The target is a DUF2789 domain-containing protein from Pseudomonadota: METQFHTMENLFLQLGLKNDAYAIRRFIEIHRLQDDENIEDALFWSPNQAAFLRECLTADSDWAEVVDQLSAQLRV

The starting binder is an antibody Fv: VH: QVQLVQSGAEVKKPGSSVKVSCKASGYTFSDYYIHWVRQAPGQGLEWMGEIFPKDGDTDYNQRFKGRVTITADESTSTAYMELSSLRSEDTAVYYCARGAMAVHYLFDIWGQGTLVTVSS VL: DIVMTQTPLSLSVTPGQPASISCRSSQSLVTLFGITFLHWYLQKPGQSPQLLIYEVSDRASGVPDRFSGSGSGTDFTLKISRVEAEDVGVYYCMQGTRSPPTFGQGTKLEIK

A model of the two together, with the target as the first chain:
């Protein structure tokens, strides 16, 4: 069994979001980032979710890659 | 200003169905999940299911499988919960609630509740 | 399903005195980075539930600071430092980590 811990589905689970593929797509469709807005600063996060995203981006390169993928998708 | 307004109390006979409405105002209805939660007299709260109004996708508590149907009408900003094959133990107040934008099971706005009484 | 167990189920408190409500989950609610989706609702007499505390310890908008939440893992506590008459009602904890979300049985707070 392949264990890919740092996945978009697991990121969503850690954020307290519904994490099946359809739910992830729905989240991305309704949440948008401005060109120069950092994902961790978006106003739709709770303070604890924002803190988690900052930790991912500064302390854990594998989570940082997944968060960067989400950030890119929220801008499209 | 954000609110959920539900339909009025209902009295039903066993074996029948009830359909409760939940009209949203003050926000973009189609962008938020609507959840349904019930409360039997003197009892706690029980989650029944959810809908995403934009695409009509639903998820249900298995405890109610086959008896509950949740729908939404974007044009009227209204969600519906229909419970069929009613029994006396279905007597409860039924609430709709809005899920928070980024915390799925955080219910930040609740309707006023709809009492459904099932008696012969 | 994760079972949420509250104690006590009923509580009678003299105005101005503290109150404490315990909530225990049948499984740990910890996520990887410590976000815990444990929420508290208050249902005042004749009203629908209203959000009181979210994510263990964060107060919802407009909630007075005499309400505080704490805990981790499986054990959580809601505290009221000085109970007021307006605090009467039924308090529910809820886990929102796993589907289905589940509530505790409720704790009825009364003034004596």
């Amino acid at each position: 069994m392949e264990t890919q811990f740092h996945t978009m589905e697991n990121l969503f689970l850690q954020l307290g979001l519904k994490n099946d593929a359809y739910a992830i797509r729905r989240f991305i469709e309704i949440h948008r980032l401005q060109d120069d807005e950092n994902i961790e600063d978006a106003l739709f996060w709770s303070p604890n979710q924002a803190a988690f995203l900052r930790e991912c981006l500064t302390a854990d390169s594998d989570w940082a890659e997944v968060v960067d993928q989400l950030s890119a998708q929220l801008r499209v | 200003q954000v609110q959920l307004v539900q339909s009025g109390a209902e009295v039903k006979k066993p074996g029948s169905s009830v359909k409760v409405s939940c009209k949203a105002s003050g926000y973009t209805f189609s962008d938020y999940y609507i959840h349904w939660v019930r409360q039997a007299p003197g009892q706690g709260l029980e989650w029944m299911g959810e809908i995403f109004p934009k695409d009509g996708d639903t998820d249900y508590n298995q405890r109610f499988k086959g008896r509950v149907t949740i729908t939404a009408d974007e044009s009227t900003s209204t969600a519906y919960m229909e419970l069929s094959s009613l029994r006396s133990e279905d007597t409860a107040v039924y609430y709709c609630a809005r899920g928070a934008m980024a915390v799925h099971y955080l219910f930040d706005i609740w309707g006023q509740g709809t009492l459904v009484t099932v008696s012969s | 399903d994760i079972v949420m167990t509250q104690t006590p189920l009923s509580l009678s408190v003299t105005p101005g005195q503290p109150a404490s409500i315990s909530c225990r989950s049948s499984q740990s609610l910890v996520t990887l980075f410590g976000i815990t989706f444990l929420h508290w609702y208050l249902q005042k007499p004749g009203q629908s539930p209203q959000l009181l505390i979210y994510e263990v310890s964060d107060r919802a908008s407009g909630v007075p600071d005499r309400f505080s939440g704490s805990g981790s893992g499986t054990d959580f506590t809601l505290k009221i430092s000085r109970v007021e008459a307006e605090d009467v009602g039924v308090y529910y904890c809820m886990q929102g980590t796993r589907s289905p979300p589940t509530f505790g049985q409720g704790t009825k707070l009364e003034i004596k």

The site combines target helices and loops. The heavy chain surrounds target Lys18 and Arg26 with acidic and aromatic residues, while its CDR-H3 reaches Gly16, Trp45 and Gln49. In the light chain, CDR-L1 covers target Gln14, Leu15, Phe52 and Trp63, and CDR-L2 hydrogen-bonds to target Ser46 and Asn48. Numbering is sequential along each chain rather than by an antibody scheme.

All structures and effects on binding here are computed predictions, not laboratory measurements.

## Round 1: light-chain L32I

Light-chain Leu32, in CDR-L1, rests against target Phe5, Gln14 and Trp63, with a backbone hydrogen bond to Gln14. Once L32I is introduced, the predicted interaction stays about the same.

Isoleucine loses Trp63 but keeps the rest, suggesting that leucine's exact shape is dispensable. The starting design remains the incumbent, the best so far, on which the next change is made.

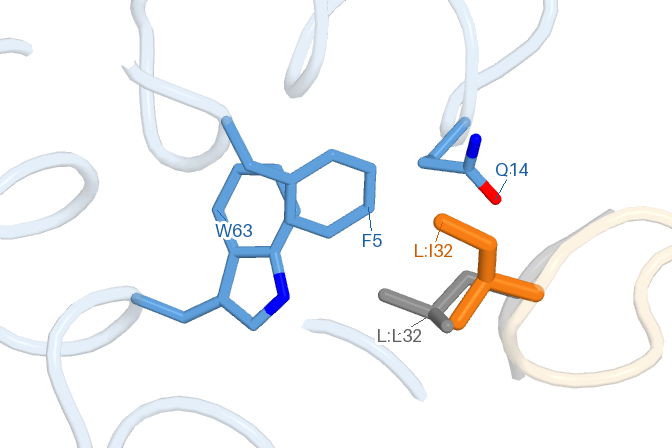
Light-chain L32I, with the old side chain in gray, the new one in orange, and target Phe5, Gln14 and Trp63 in blue. Throughout, dashed lines are the polar contacts of just the one model drawn; the text follows the consensus of the predictions, so the two can differ.

## Round 2: light-chain F33W

Light-chain Phe33 contacts target Phe52, Cys56 and Trp63. The F33W variant is expected to bind about as well as the incumbent, which stays.

Tryptophan trades target Cys56 for Glu55 and Gln14, adding a backbone hydrogen bond to the latter. Meanwhile, light-chain Leu32 stops packing against target Gln14, and heavy-chain His104 leaves target Leu17. Gains and losses may cancel.

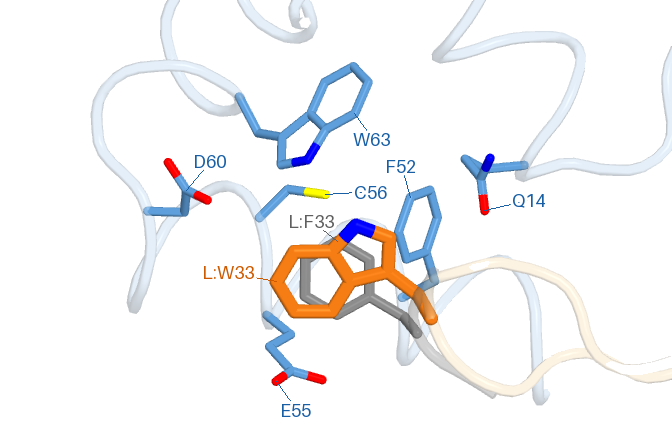
Light-chain F33W beside target Gln14, Phe52, Glu55, Cys56 and Trp63.

## Round 3: light-chain I35D

Light-chain Ile35, also in CDR-L1, lies against the helical target residues Asn48, Gln49 and Phe52. Given I35D, the model expects greatly diminished binding.

No reliable pose emerges, and the change is dropped. Aspartate probably removes useful nonpolar surface and puts a charge where shedding water is costly.

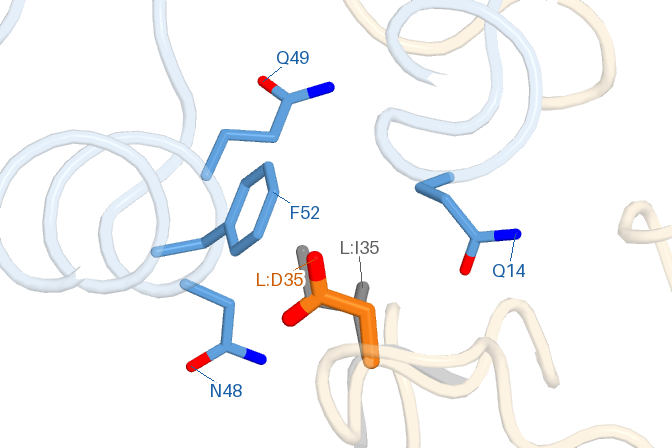
Light-chain I35D with target Asn48, Gln49 and Phe52.

## Round 4: light-chain F37E

The ring of light-chain Phe37 covers target Leu15 and Gly16, where a helix gives way to a loop. F37E is predicted to make a far poorer binder than the incumbent.

The complex cannot be placed with confidence, so phenylalanine stays. Glycine leaves the target backbone accessible, and a flat ring plausibly covers it better than a flexible, charged side chain.

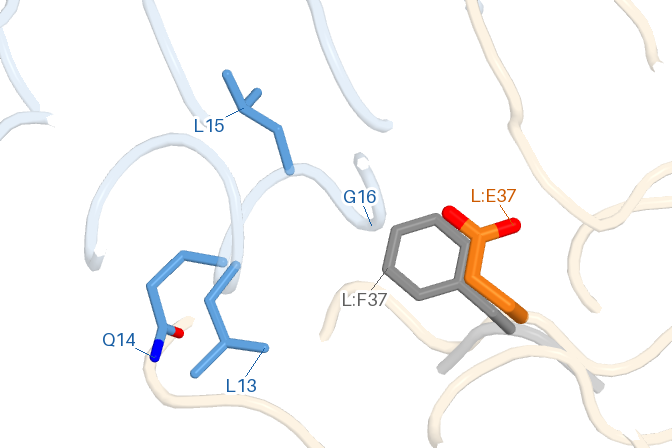
Light-chain F37E near target Gln14, Leu15 and Gly16.

## Round 5: light-chain T31R

Light-chain Thr31, in CDR-L1, only grazes target Gln14. Once T31R is introduced, the modelled interaction strengthens.

Arginine packs against target Leu13. However, light-chain Leu32 loses its hydrogen bond to target Gln14, and heavy-chain Met101 and His104 lose target Ile30 and Leu17, respectively. The longer reach may help, though the contacts do not fully explain the gain. T31R joins the incumbent.

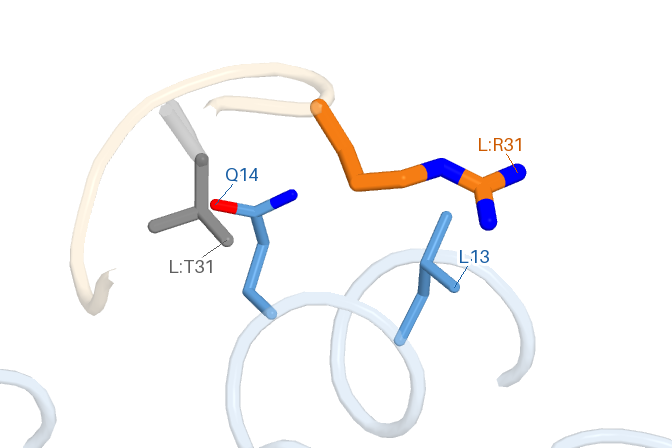
Light-chain T31R beside target Leu13 and Gln14, with the old binder overlaid on the new pose.

## Round 6: light-chain L32M

Light-chain Leu32 now touches target Phe5 and Gln14. In the model, the L32M variant should bind about as tightly as the incumbent.

Methionine keeps the same partners, and light-chain Ile35 regains a contact with target Phe52. As with isoleucine, a similar hydrophobic residue seems to offer little new at position 32. The change is not kept.

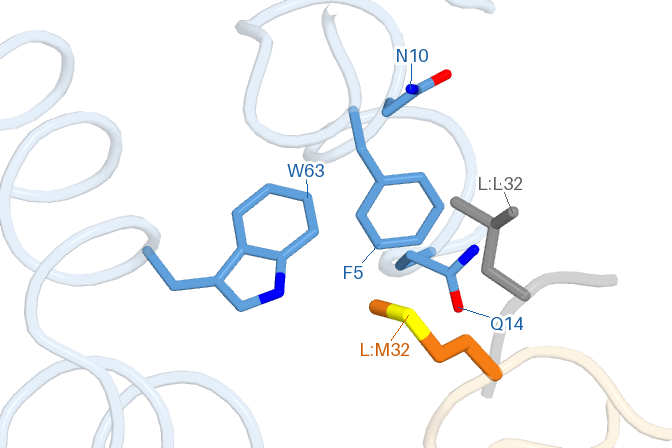
Light-chain L32M with target Phe5, Asn10, Gln14 and Trp63.

## Round 7: heavy-chain D31Y

Heavy-chain Asp31, in CDR-H1, sits against target Ile30. Given D31Y, the model expects essentially unaltered binding.

Tyrosine meets the same isoleucine and finds no further partner, suggesting that neither the charge nor the ring matters much here. The incumbent keeps aspartate.

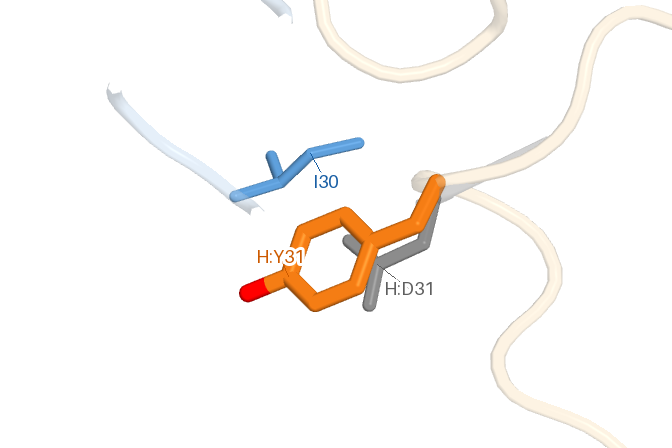
Heavy-chain D31Y next to target Ile30.

## Round 8: heavy-chain E50W/A102F, light-chain L32N

Heavy-chain Glu50, in CDR-H2, forms a salt bridge with target Lys18. Heavy-chain Ala102, in CDR-H3, fits against target Phe44 and Trp45, with a backbone hydrogen bond to Gln49. Light-chain Leu32 touches target Phe5 and Gln14. Together, E50W/A102F and L32N are predicted to make a much poorer binder.

The variant has no dependable pose and is discarded. A lost salt bridge, crowding by the larger rings or reduced nonpolar packing could each be responsible.

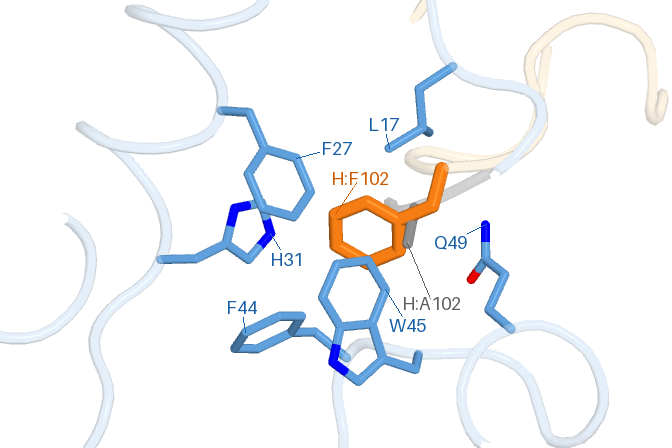
Heavy-chain A102F among target Leu17, Phe27, His31, Phe44, Trp45 and Gln49.

## Round 9: light-chain L32Y/I35L/F37W

In the incumbent's light chain, Leu32 contacts target Phe5 and Gln14, Ile35 contacts target Asn48 and Gln49, and Phe37 contacts target Leu15 and Gly16. Once L32Y/I35L/F37W is introduced, the predicted interaction strengthens.

Tyr32 packs against target Gln14, Phe52 and Trp63, with a backbone hydrogen bond to Gln14 and a hydrogen bond to Asp60. Leu35 meets target Asn48 and Phe52. Trp37 keeps the old ring's partners, adds target Gln49 and hydrogen-bonds to the Gln14 backbone. Elsewhere, packing is gained at target Gln14, Leu17 and Arg26 and lost at Phe44.

Rings with polar groups plausibly suit this mix of amides and hydrophobic residues, but this round cannot credit any single change. All three are carried forward.

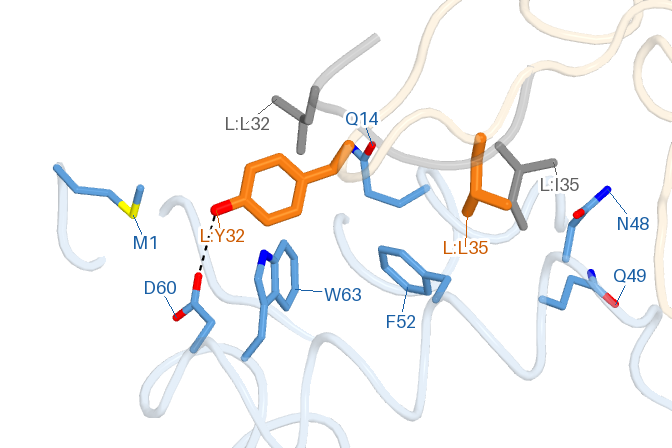
Light-chain L32Y/I35L with target Gln14, Asn48, Phe52, Asp60 and Trp63, the old binder overlaid on the new pose.

## Round 10: light-chain W37T

Light-chain Trp37 spans target Leu15, Gly16 and Gln49 and bonds to the Gln14 backbone. The W37T variant is expected to bind far less tightly than the incumbent.

Threonine merely brushes Gly16, and light-chain Leu35 exchanges target Phe52 for Leu15. The large ring seems both to cover the target and to support its neighbour's packing, so it stays.

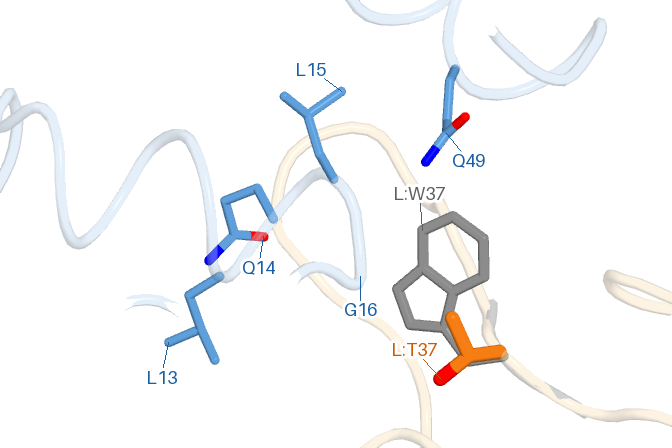
Light-chain W37T with target Gln14, Leu15, Gly16 and Gln49.

## Round 11: light-chain L35V

Light-chain Leu35 leans on target Asn48 and Phe52. Given L35V, the model expects sharply diminished binding.

There is no trustworthy pose to inspect. Valine is still hydrophobic, but it is shorter and branches at the beta carbon, next to the backbone, so reach or shape probably matters too. Leucine is retained.

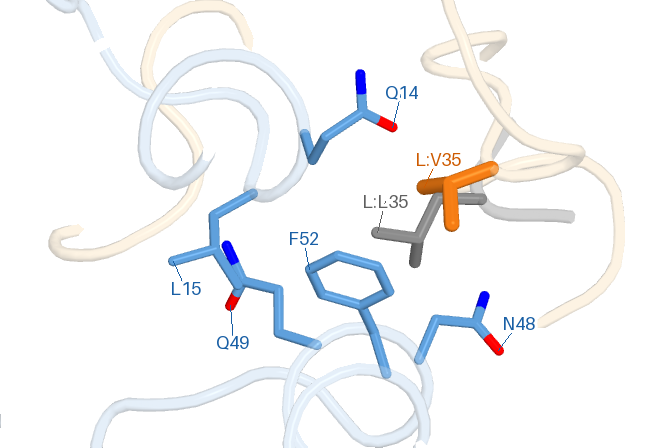
Light-chain L35V beside target Asn48, Gln49 and Phe52.

## Round 12: light-chain E55Y

Light-chain Glu55, in CDR-L2, hydrogen-bonds to target Ser46 and Asn48. E55Y is predicted to give a far weaker binder than the incumbent.

The model settles on no convincing arrangement, and the change is set aside. A bulky phenol presumably cannot reproduce the way a carboxylate accepts hydrogen bonds here.

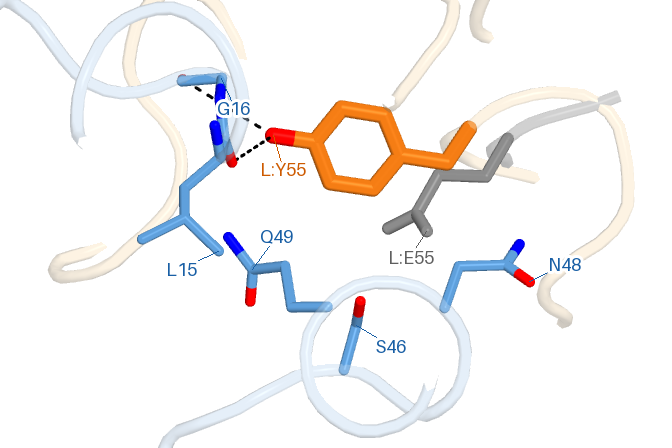
Light-chain E55Y near target Ser46, Asn48 and Gln49.

## Round 13: heavy-chain Y33W/V103I, light-chain Y32P

Heavy-chain Tyr33 lies against target Lys18 and hydrogen-bonds to Arg26, while heavy-chain Val103 skims target Gly16, Leu17 and Gln49. Light-chain Tyr32 engages target Gln14, Phe52, Asp60 and Trp63. Once Y33W/V103I and Y32P are introduced, the computed interaction weakens greatly.

The pose is unresolved, and the incumbent stands. Proline removes a ring and a backbone NH, while tryptophan lacks tyrosine's hydroxyl. Either could hurt, as could the extra bulk of isoleucine.

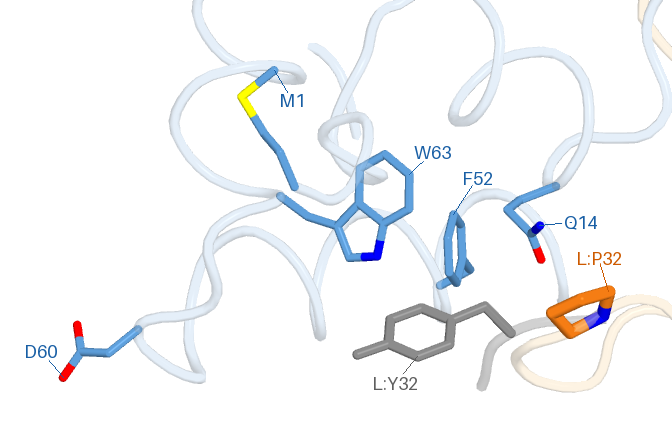
Light-chain Y32P with target Gln14, Phe52, Asp60 and Trp63.

## Round 14: light-chain E55D

E55D keeps the charge of light-chain Glu55 and shortens the side chain that bonds to target Ser46 and Asn48. In the model, this variant should bind far less tightly than the incumbent.

No reliable complex is obtained, and glutamate stays. Taken with E55Y, this suggests that the site needs a carboxylate held at glutamate's length.

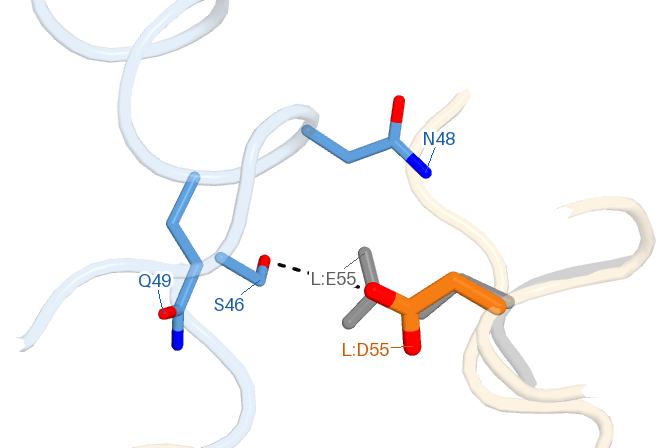
Light-chain E55D beside target Ser46, Asn48 and Gln49.

## Round 15: light-chain F33L

Light-chain Phe33 now contacts target Phe52, Glu55 and Cys56. Given F33L, the model expects improved binding.

Leucine keeps target Phe52 and Glu55, while heavy-chain Ala102 gains packing against target Phe44 and Trp45. Since tryptophan brings no benefit in round 2, a ring seems unnecessary here, and a smaller residue may let the antibody settle better elsewhere. F33L enters the incumbent.

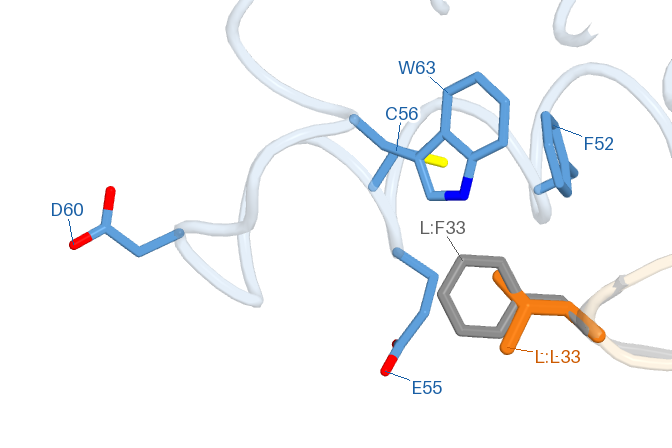
Light-chain F33L with target Phe52, Glu55 and Cys56.

## Round 16: light-chain L35I

L35I restores the starting residue where light-chain Leu35 meets target Asn48 and Phe52. The prediction is a much poorer binder than the incumbent.

Isoleucine keeps those partners and adds target Gln49. However, light-chain Arg31 loses target Gln14, light-chain Leu33 loses target Glu55, and heavy-chain His104 loses target Leu17. Like valine, isoleucine is beta-branched, a shape that the starting loop accommodates but the altered loop may not. Leucine stays.

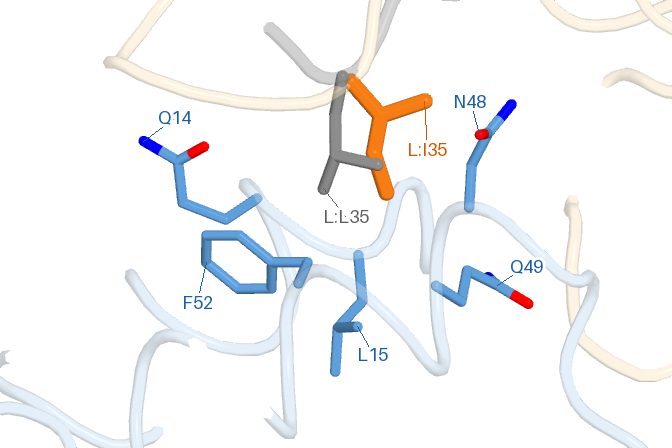
Light-chain L35I next to target Asn48, Gln49 and Phe52.

## Round 17: heavy-chain D31G, light-chain Y32K/Y54V

Heavy-chain Asp31 touches target Ile30, and light-chain Tyr32 engages target Gln14, Phe52 and Trp63. Light-chain Tyr54, in the framework, lightly contacts target Ser46 and Pro47. Once D31G and Y32K/Y54V are introduced, the predicted interaction weakens severely.

The model cannot position this variant confidently, and it is dropped. Losing the Tyr32 ring is a plausible cause, but a more flexible CDR-H1 or reduced framework support could also contribute.

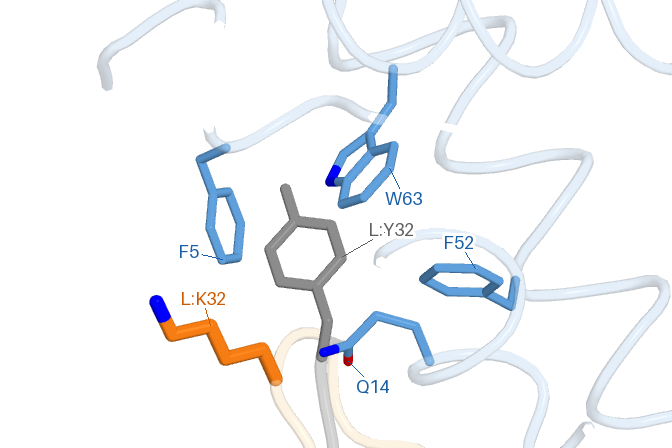
Light-chain Y32K with target Phe5, Gln14, Phe52 and Trp63.

## The resulting design

The best design overall is: VH: QVQLVQSGAEVKKPGSSVKVSCKASGYTFSDYYIHWVRQAPGQGLEWMGEIFPKDGDTDYNQRFKGRVTITADESTSTAYMELSSLRSEDTAVYYCARGAMAVHYLFDIWGQGTLVTVSS VL: DIVMTQTPLSLSVTPGQPASISCRSSQSLVRYLGLTWLHWYLQKPGQSPQLLIYEVSDRASGVPDRFSGSGSGTDFTLKISRVEAEDVGVYYCMQGTRSPPTFGQGTKLEIK

It carries light-chain T31R/L32Y/F33L/I35L/F37W, all in CDR-L1. It is predicted to bind far better than the starting antibody, with moderate confidence in the modelled interface.

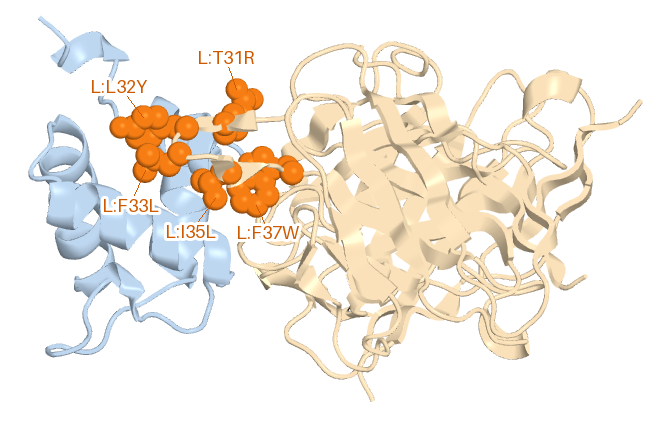
The final complex, with the target pale blue, the binder pale orange and the side chains that differ from the start as orange spheres.

## What this target wants

In the light chain, the predictions favor a large aromatic residue at position 37 over target Leu15 and Gly16, leucine at 35 against target Asn48 and Phe52, and glutamate at 55 reaching target Ser46 and Asn48. They also favor arginine at 31 beside target Leu13 and leucine at 33 against target Phe52. Tyrosine at 32 links target Gln14 to the aromatic patch of Phe52 and Trp63, although its own contribution is never isolated.

In the heavy chain, the favored design keeps Glu50 paired with target Lys18, and Asp55 and Asp57 paired with target Arg26, flanked by heavy-chain Tyr33 and Phe52. Heavy-chain Ala102 and His104 supply backbone hydrogen bonds to target Gln49 and Gly16. The case for these residues rests mainly on modelled contacts, since none is changed alone.

The predictions argue against acidic residues at light-chain 35 or 37, a small residue at 37, beta branching at 35 in the altered loop, and a shorter or aromatic replacement for light-chain Glu55. At positions 35 and 55, even conservative changes carry a large predicted cost, so length and shape deserve as much attention as chemical class.